# Nanobody replacements against a cupin domain-containing protein

The starting design was a 121-residue nanobody (VHH) modelled against a cupin domain-containing protein from Pseudomonadota, with CDR2 and CDR3 making most of the contacts. Structures and outcomes here came from computation, not from experiments. Numbering runs sequentially along each chain rather than following an antibody scheme.

Target: MKLVMLSQDTVEASEPFLPAQEKIVSGHPQQQVWQHYSNQGRVFHAGVWQSDIGKWNVNYTEEEYCHILEGVSVVTDTFGTSTILKVGDHFVVPAGFNGTWEVVEPTKKIYVVYEESVAES

Starting design: QVQLQESGGGLVQAGGSLRLSCAASRSVFSAFAMNWYRQPPGMQRELVATIFLNGTTYYADSVKGRFTISRDRARNTVYLQMNSLKPEDTGVYYCNAKNILPSHGGPSYYWGQGTQVTVSS

Computed backbone of the complex, before any changes:
Amino acid sequence: MKLVMLSQDTVEASEPFLPAQEKIVSGHPQQQVWQHYSNQGRVFHAGVWQSDIGKWNVNYTEEEYCHILEGVSVVTDTFGTSTILKVGDHFVVPAGFNGTWEVVEPTKKIYVVYEESVAES
Amino acid sequence: QVQLQESGGGLVQAGGSLRLSCAASRSVFSAFAMNWYRQPPGMQRELVATIFLNGTTYYADSVKGRFTISRDRARNTVYLQMNSLKPEDTGVYYCNAKNILPSHGGPSYYWGQGTQVTVSS
Repeated sequence: MKLVMLSQDTVEASEPFLPAQEKIVSGHPQQQVWQHYSNQGRVFHAGVWQSDIGKWNVNYTEEEYCHILEGVSVVTDTFGTSTILKVGDHFVVPAGFNGTWEVVEPTKKIYVVYEESVAES
Repeated sequence: QVQLQESGGGLVQAGGSLRLSCAASRSVFSAFAMNWYRQPPGMQRELVATIFLNGTTYYADSVKGRFTISRDRARNTVYLQMNSLKPEDTGVYYCNAKNILPSHGGPSYYWGQGTQVTVSS
């Protein structure tokens, strides 16, 4: 196994996409992802994400580490607490977090997400 | 909302081949890892194959070398080519889309209805 660099020029960006329409609060938060790594068990993913200006509801079932590379975003929880996120900020959104993500200036971040596989039967 | 519909199942003799298709109601390849699961009679559903956003693939050991997952982005369709089929491959095959993107605003999973594959000895 070799180290995986999270440089944008080592993978192609996804096609642009939007959050689910019913989740969008305002704007046109068109997004792209550079998915650099997914482990064999598919519970761990890492890459770069970008979004245009907009606001949408978020409901996390996964753990997410974020490191802001560009722009300004505001994340608000269900208790009404808002956190301004800007270049250099790094944080975790824990599983079970609900609220809104608002992109105020086009935002780019490194992300790492972890979610246990759903066992079914 | 994404709807997944499998097709291509059927009865086949051991050693034969089938190709399963999973048609998505809209583009999924920018946001979802696409999976094939199977549920053998009386057993739990098990992961068979995955194709990730960047086109890399995963296979369960039991099917490696015999099955190939692929996609057609223009048709929003994922395929499972199944060669050298064995009676133990008998089961209901399900298409699954897992949202692996950060900060998503939609459901984590979508499931198809399943297609029966029966391999006679």

In CDR2, Phe52 and Leu53 rested on the target's Ser38, Arg42 and Gln35. In CDR3, Lys98 formed a salt bridge with target Glu115, while Ile100, Leu101 and Pro102 covered a largely aromatic patch including the target's Phe17, His45, Trp49 and Tyr111. This design was the first lead, and each mutant was made from and compared with the current lead.

## F52L/N54G/P102A/G105Y

This mutant was predicted to be harmless, and the lead was unchanged. The pose shifted. Ala102 gave up proline's packing against the target's Trp49 and Tyr111, Gly54 lost a backbone hydrogen bond to target Gln35, and Leu52 left target Arg42. Tyr105, however, settled against target Phe17 and Pro19 and hydrogen-bonded to Gln31 and Trp49. Gains and losses may have cancelled.

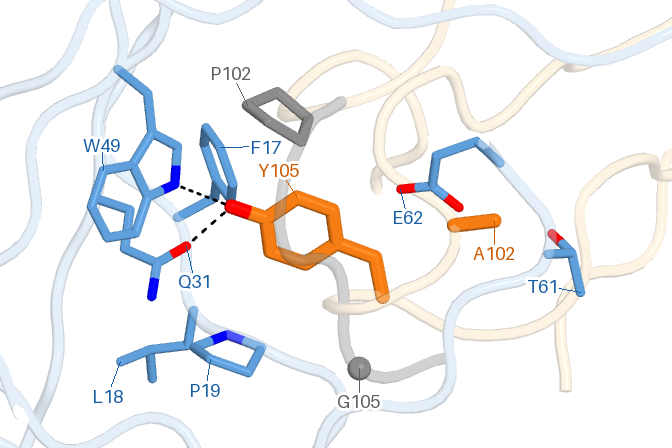
G105Y and P102A near target Phe17, Trp49 and Glu62, with old side chains gray, new ones orange and target residues blue. Here and below, any dashes link polar atoms that lie close in one sampled model; some don't hold up in repeat predictions, and the text doesn't count them.

## P102S

P102S was predicted to boost binding and became the current lead. Proline had lain against the target's Trp49, Glu64, Lys109 and Tyr111. In a shifted pose, serine hydrogen-bonded to target Glu62 and the Asn59 backbone, while binder Leu101 took over Trp49 and Tyr111. Serine's hydroxyl and backbone NH, both absent from proline, probably suited this acidic edge.

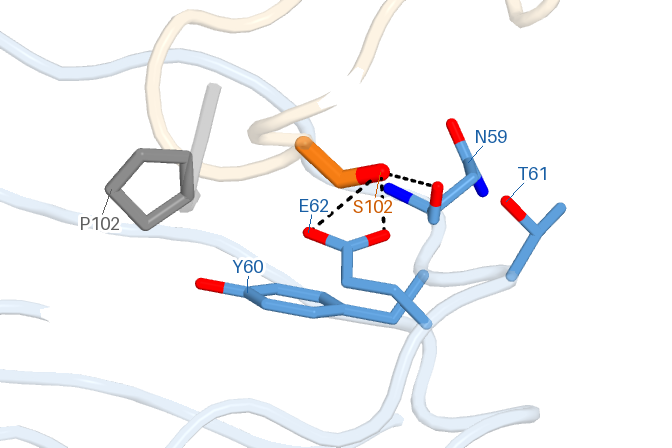
P102S beside target Asn59, Tyr60 and Glu62, with the old binder laid onto the new pose.

## H104L/G105Y/S108H

These replacements ranked worse and were dropped. Leu104 extended histidine's contact with target Phe17 to Trp49 and Trp56, Tyr105 covered target Phe17 and Pro19, and His108 leaned on target Thr61. Binder Leu101 and Ser103 meanwhile lost the target's Trp49 and Trp101, respectively, so the added bulk may have displaced useful packing.

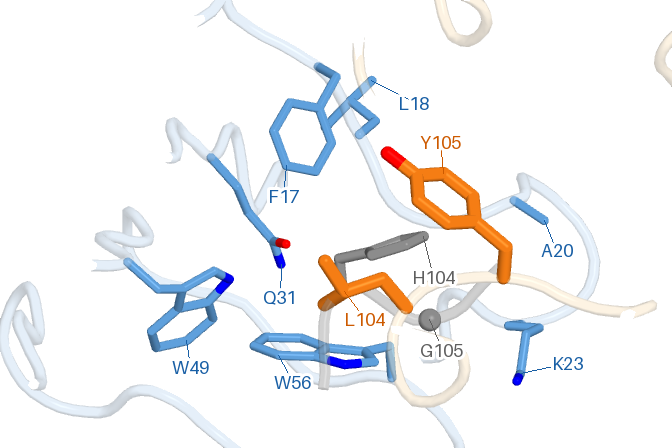
H104L and G105Y near target Phe17, Ala20, Trp49 and Trp56.

## F52Y/S103G/S108P

The combination was predicted to be helpful and became the current lead. Gly103 traded serine's contacts with the target's Trp56, Trp101 and Lys109 for backbone hydrogen bonds to Asn59 and Glu62. Tyr52 kept most of phenylalanine's packing, and Pro108 made no lasting contact. Glycine's flexibility may have let the loop pair with the target backbone, though no replacement was tested alone.

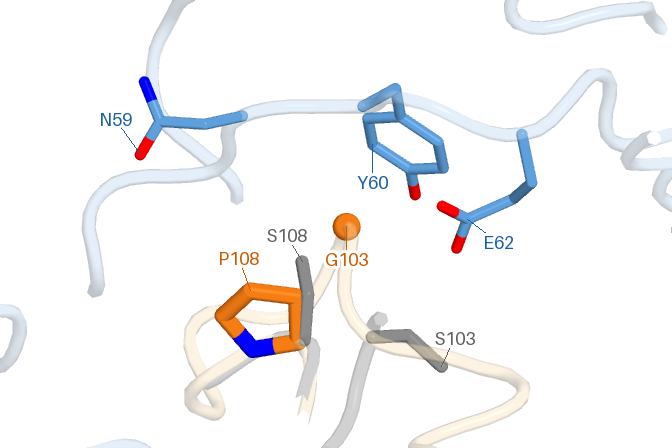
S103G and S108P with target Asn59, Tyr60 and Glu62, the old binder laid onto the new pose.

## L53M

L53M ranked worse and was not kept. Methionine preserved leucine's CDR2 contacts with target Ser14 and Gln35 and added Ala13, while binder Ser30 moved its hydrogen bond from target Gln35 to Glu15. These small changes did not clearly explain the result.

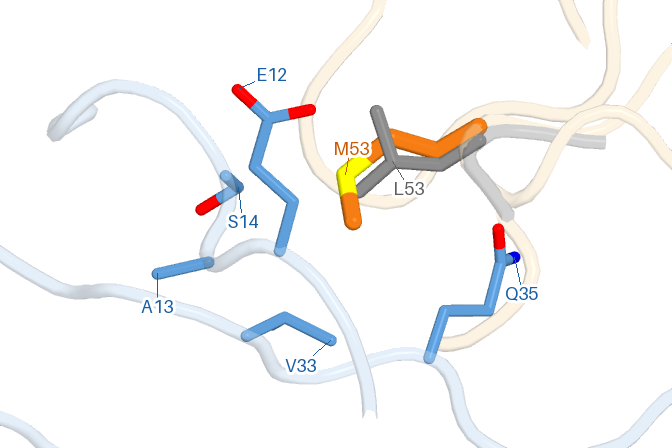
L53M beside target Ala13, Ser14 and Gln35.

## S30D/F32V/Y58L/L101V

This mutant was predicted to be very harmful and was discarded. The model could no longer place the nanobody reliably. In the lead, Ser30 had touched the target's Phe17 and Gln35, Tyr58 its Arg42, and Leu101 its Val33 and Tyr111. Shorter side chains, or a negative charge near target Glu15, could have contributed.

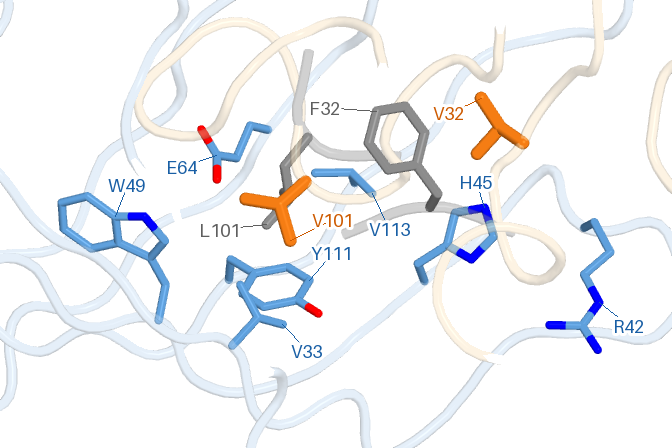
L101V and F32V with target Val33, His45, Trp49 and Tyr111.

## F29Y/S30E/Y52F/S102A

Predicted to diminish binding, this set was also left behind. Ala102 kept the backbone hydrogen bond to target Glu62 but lost the side-chain one. Glu30 left target Phe17 and Gln35 to sit against Ser14 and the like-charged Glu15. Phe52 packed as tyrosine had, and Tyr29 stayed clear of the target. The lost hydroxyl at 102 and the added charge were plausible causes.

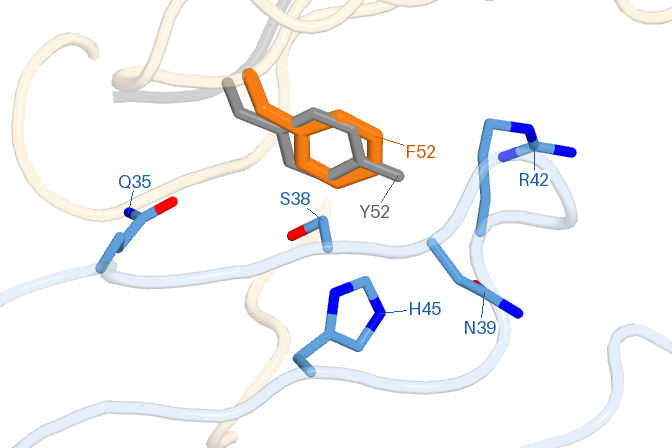
Y52F against target Ser38, Arg42 and His45.

## G105V

G105V ranked worse, so glycine stayed. Valine retained the backbone hydrogen bond to target Ala20 and added packing on Phe17, but binder Leu101 lost target Val33 and binder Asn54 lost target His36. A branched side chain may have restricted the CDR3 turn.

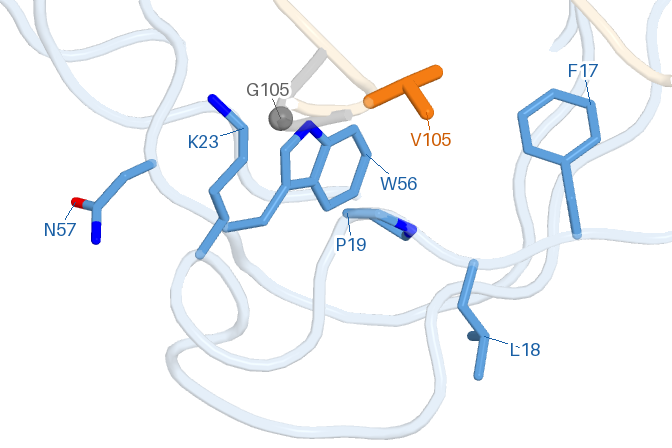
G105V near target Phe17, Pro19 and Lys23.

## F29H/L53S/Y58S

These replacements were predicted to diminish binding sharply and were dropped. Ser53 and Ser58 hydrogen-bonded to the target's Gln35, Gln40 and Arg42, but gave up the packing of leucine on Ser14 and Gln35 and of tyrosine on Arg42. His29 reached target Phe17, and binder Arg73 lost its salt bridge to target Glu12. The new polar contacts apparently could not make up for the lost CDR2 surface.

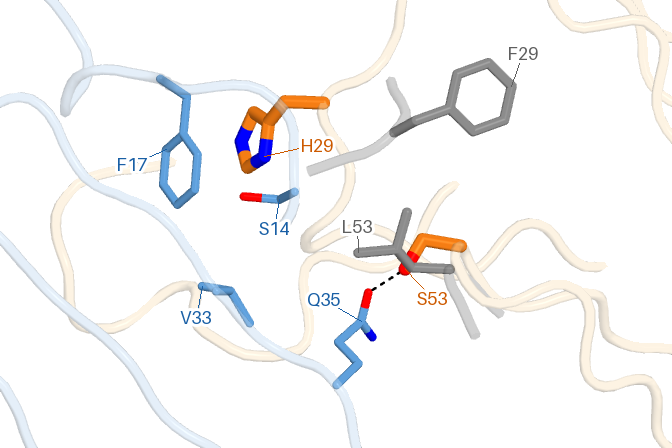
L53S and F29H near target Ser14, Phe17 and Gln35.

## A31V/F32W/N54F/Y109L

The mutant ranked far worse and was discarded. No dependable docking arrangement emerged. Asn54 had hydrogen-bonded to the backbone of target Gln35 and His36, which a phenylalanine side chain cannot do. Ala31 and Phe32 had only grazed the target, and enlarging them may have crowded that strand. Tyr109 had made no regular contact.

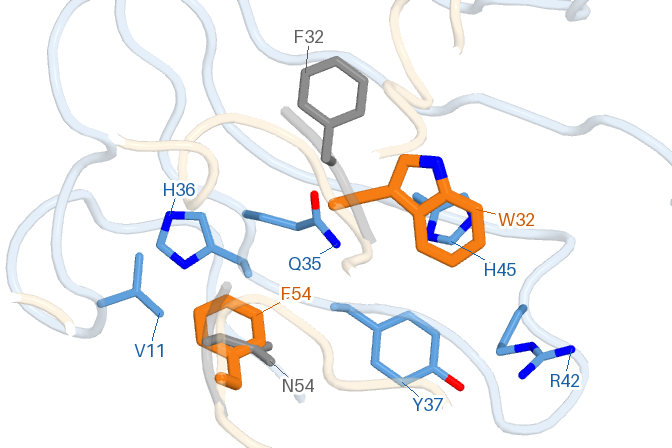
N54F and F32W near target Gln35, His36 and Tyr37.

## M34L/Y52L/L53M/I100P

This set was predicted to boost binding and became the current lead. Pro100 kept isoleucine's contact with target His45 but released Gln35, and Leu52 retained only target Ser38. Met53 packed on target Val11 and Gln35, binder Ser30 settled on target Ser14 and Glu15, and Leu34 stayed off the interface. Proline may have stiffened CDR3, but its share was not isolated. Because L53M alone had been unfavorable, methionine was either helped or outweighed by its companions.

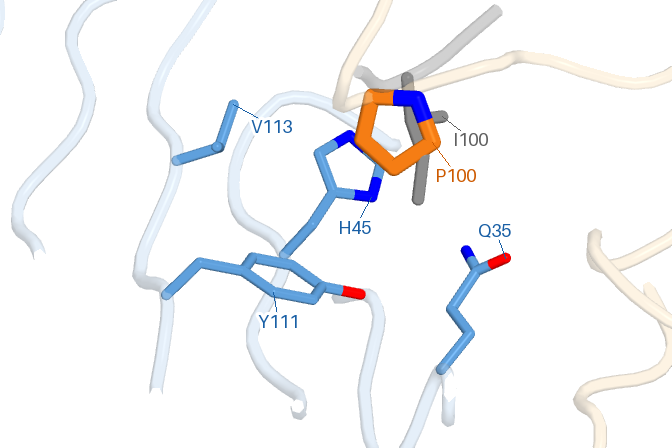
I100P beside target Gln35, His45 and Tyr111.

## Y58I

Y58I was predicted to be very harmful, and tyrosine was kept. It had hydrogen-bonded to the backbone of target Ser38 and lain across Asn39 and Gln40, whereas isoleucine reached only Gln40. Binder Ala33 and Tyr59 also lost backbone hydrogen bonds. The long ring and its hydroxyl probably anchored CDR2, consistent with the poor showing of the mutants carrying leucine or serine here.

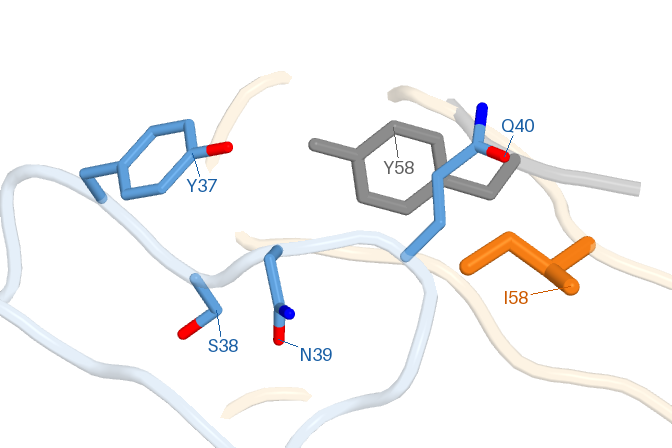
Y58I beside target Ser38, Asn39 and Gln40.

## Y59Q

Y59Q ranked worse and was not carried forward. The backbone hydrogen bond to target Gln40 faded to a faint contact, and binder Ala33 and Arg73 lost their links to target Gln35 and Glu12. Since Tyr59 had bonded through its backbone, its ring may have helped by holding CDR2 in place.

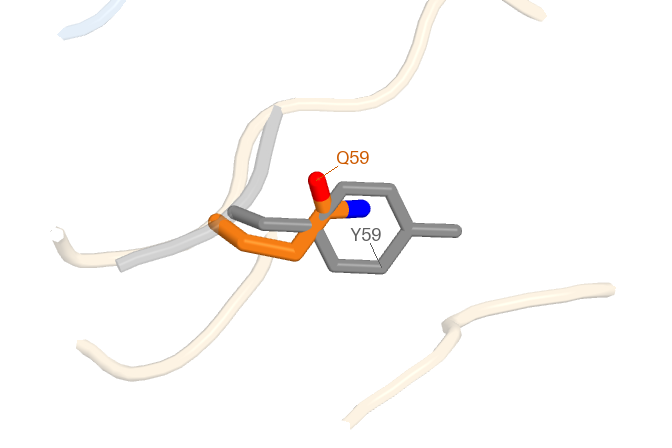
Y59Q, with no target residue close enough to be drawn.

## L101I

This replacement was predicted to be harmless, leaving the current lead in place. Like leucine, isoleucine packed on target Trp49 and Tyr111, and it also touched Val33. That hydrophobic patch seemed to accept either shape.

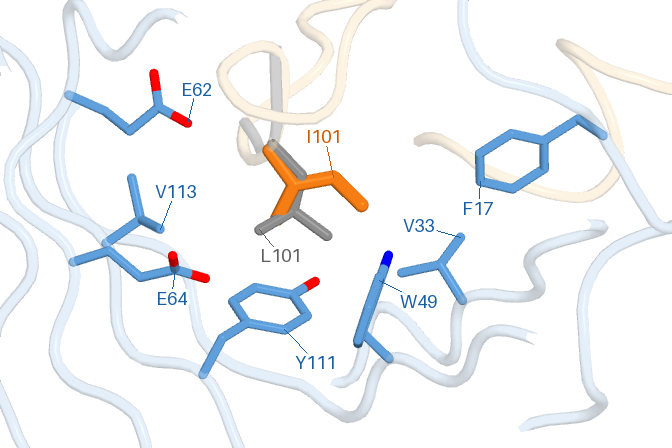
L101I among target Val33, Trp49 and Tyr111.

## P100Q

P100Q ranked far worse and was dropped. Glutamine kept proline's packing on target His45 and added hydrogen bonds to it and Gln35. The pose shifted, however, and binder Arg26 lost its salt bridge to target Glu15 while binder Ser30 left target Ser14. The longer, more flexible residue apparently disturbed the seating of CDR1.

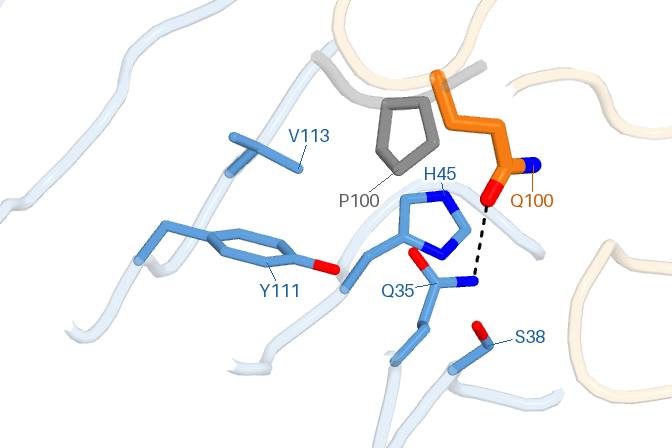
P100Q near target Gln35, His45 and Tyr111.

## P100I/S102P/G103S

Restoring these starting residues was predicted to diminish binding greatly, and the lead stood. Ile100 still touched target His45, but Pro102 and Ser103 lost the hydrogen bonds to target Glu62 and Asn59. The pose moved and again broke the salt bridge from binder Arg26. The CDR3 tip probably depended on those bonds.

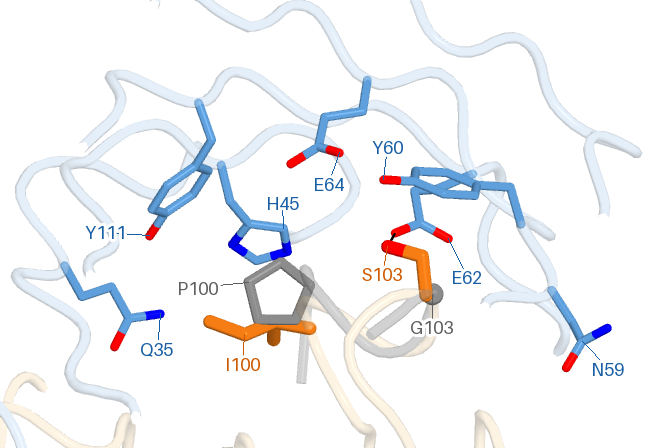
G103S and P100I near target His45, Asn59 and Glu62.

## Resulting design

The best design carried M34L/F52L/L53M/I100P/P102S/S103G/S108P relative to the start. It ranked far better than the starting design, and its interface was predicted with confidence.

Final design: QVQLQESGGGLVQAGGSLRLSCAASRSVFSAFALNWYRQPPGMQRELVATILMNGTTYYADSVKGRFTISRDRARNTVYLQMNSLKPEDTGVYYCNAKNPLSGHGGPPYYWGQGTQVTVSS

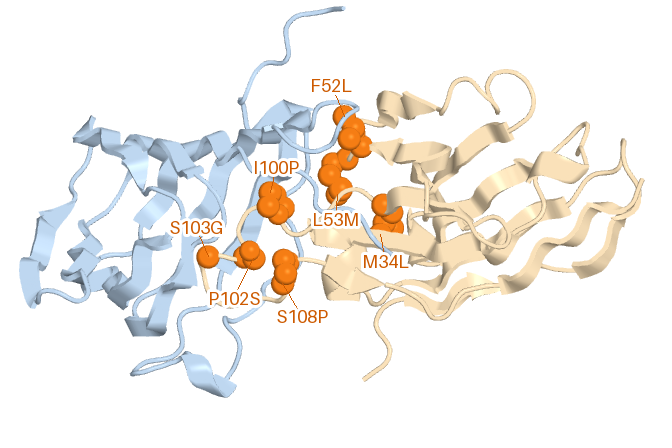
The whole final complex, with the target pale blue, the binder pale orange and side chains that differ from the start as orange spheres.

## What the predictions favored

In CDR3, the predictions favored proline at 100 against target His45, and leucine or isoleucine at 101 against target Trp49 and Tyr111. Serine at 102 and glycine at 103 supplied hydrogen bonds to target Glu62 and Asn59, and glycine was preferred to valine at 105. His104 also packed on target Trp49 and Trp101, though it was never varied alone.

In CDR2, the predictions favored tyrosine at 58 and 59 along the target's Ser38 to Gln40 stretch, with hydrophobic side chains at 52 and 53. Binder Arg26, Arg73 and Lys98 paired with target Glu15, Glu12 and Glu115, respectively, but were never replaced.

The changes to avoid were shortening Tyr58, replacing Tyr59 or Pro100 with glutamine, and returning proline to 102. Acidic residues at 30 were also suspect, although seen only in combinations. Extra contacts at a replaced position often came with a worse prediction when contacts elsewhere were lost.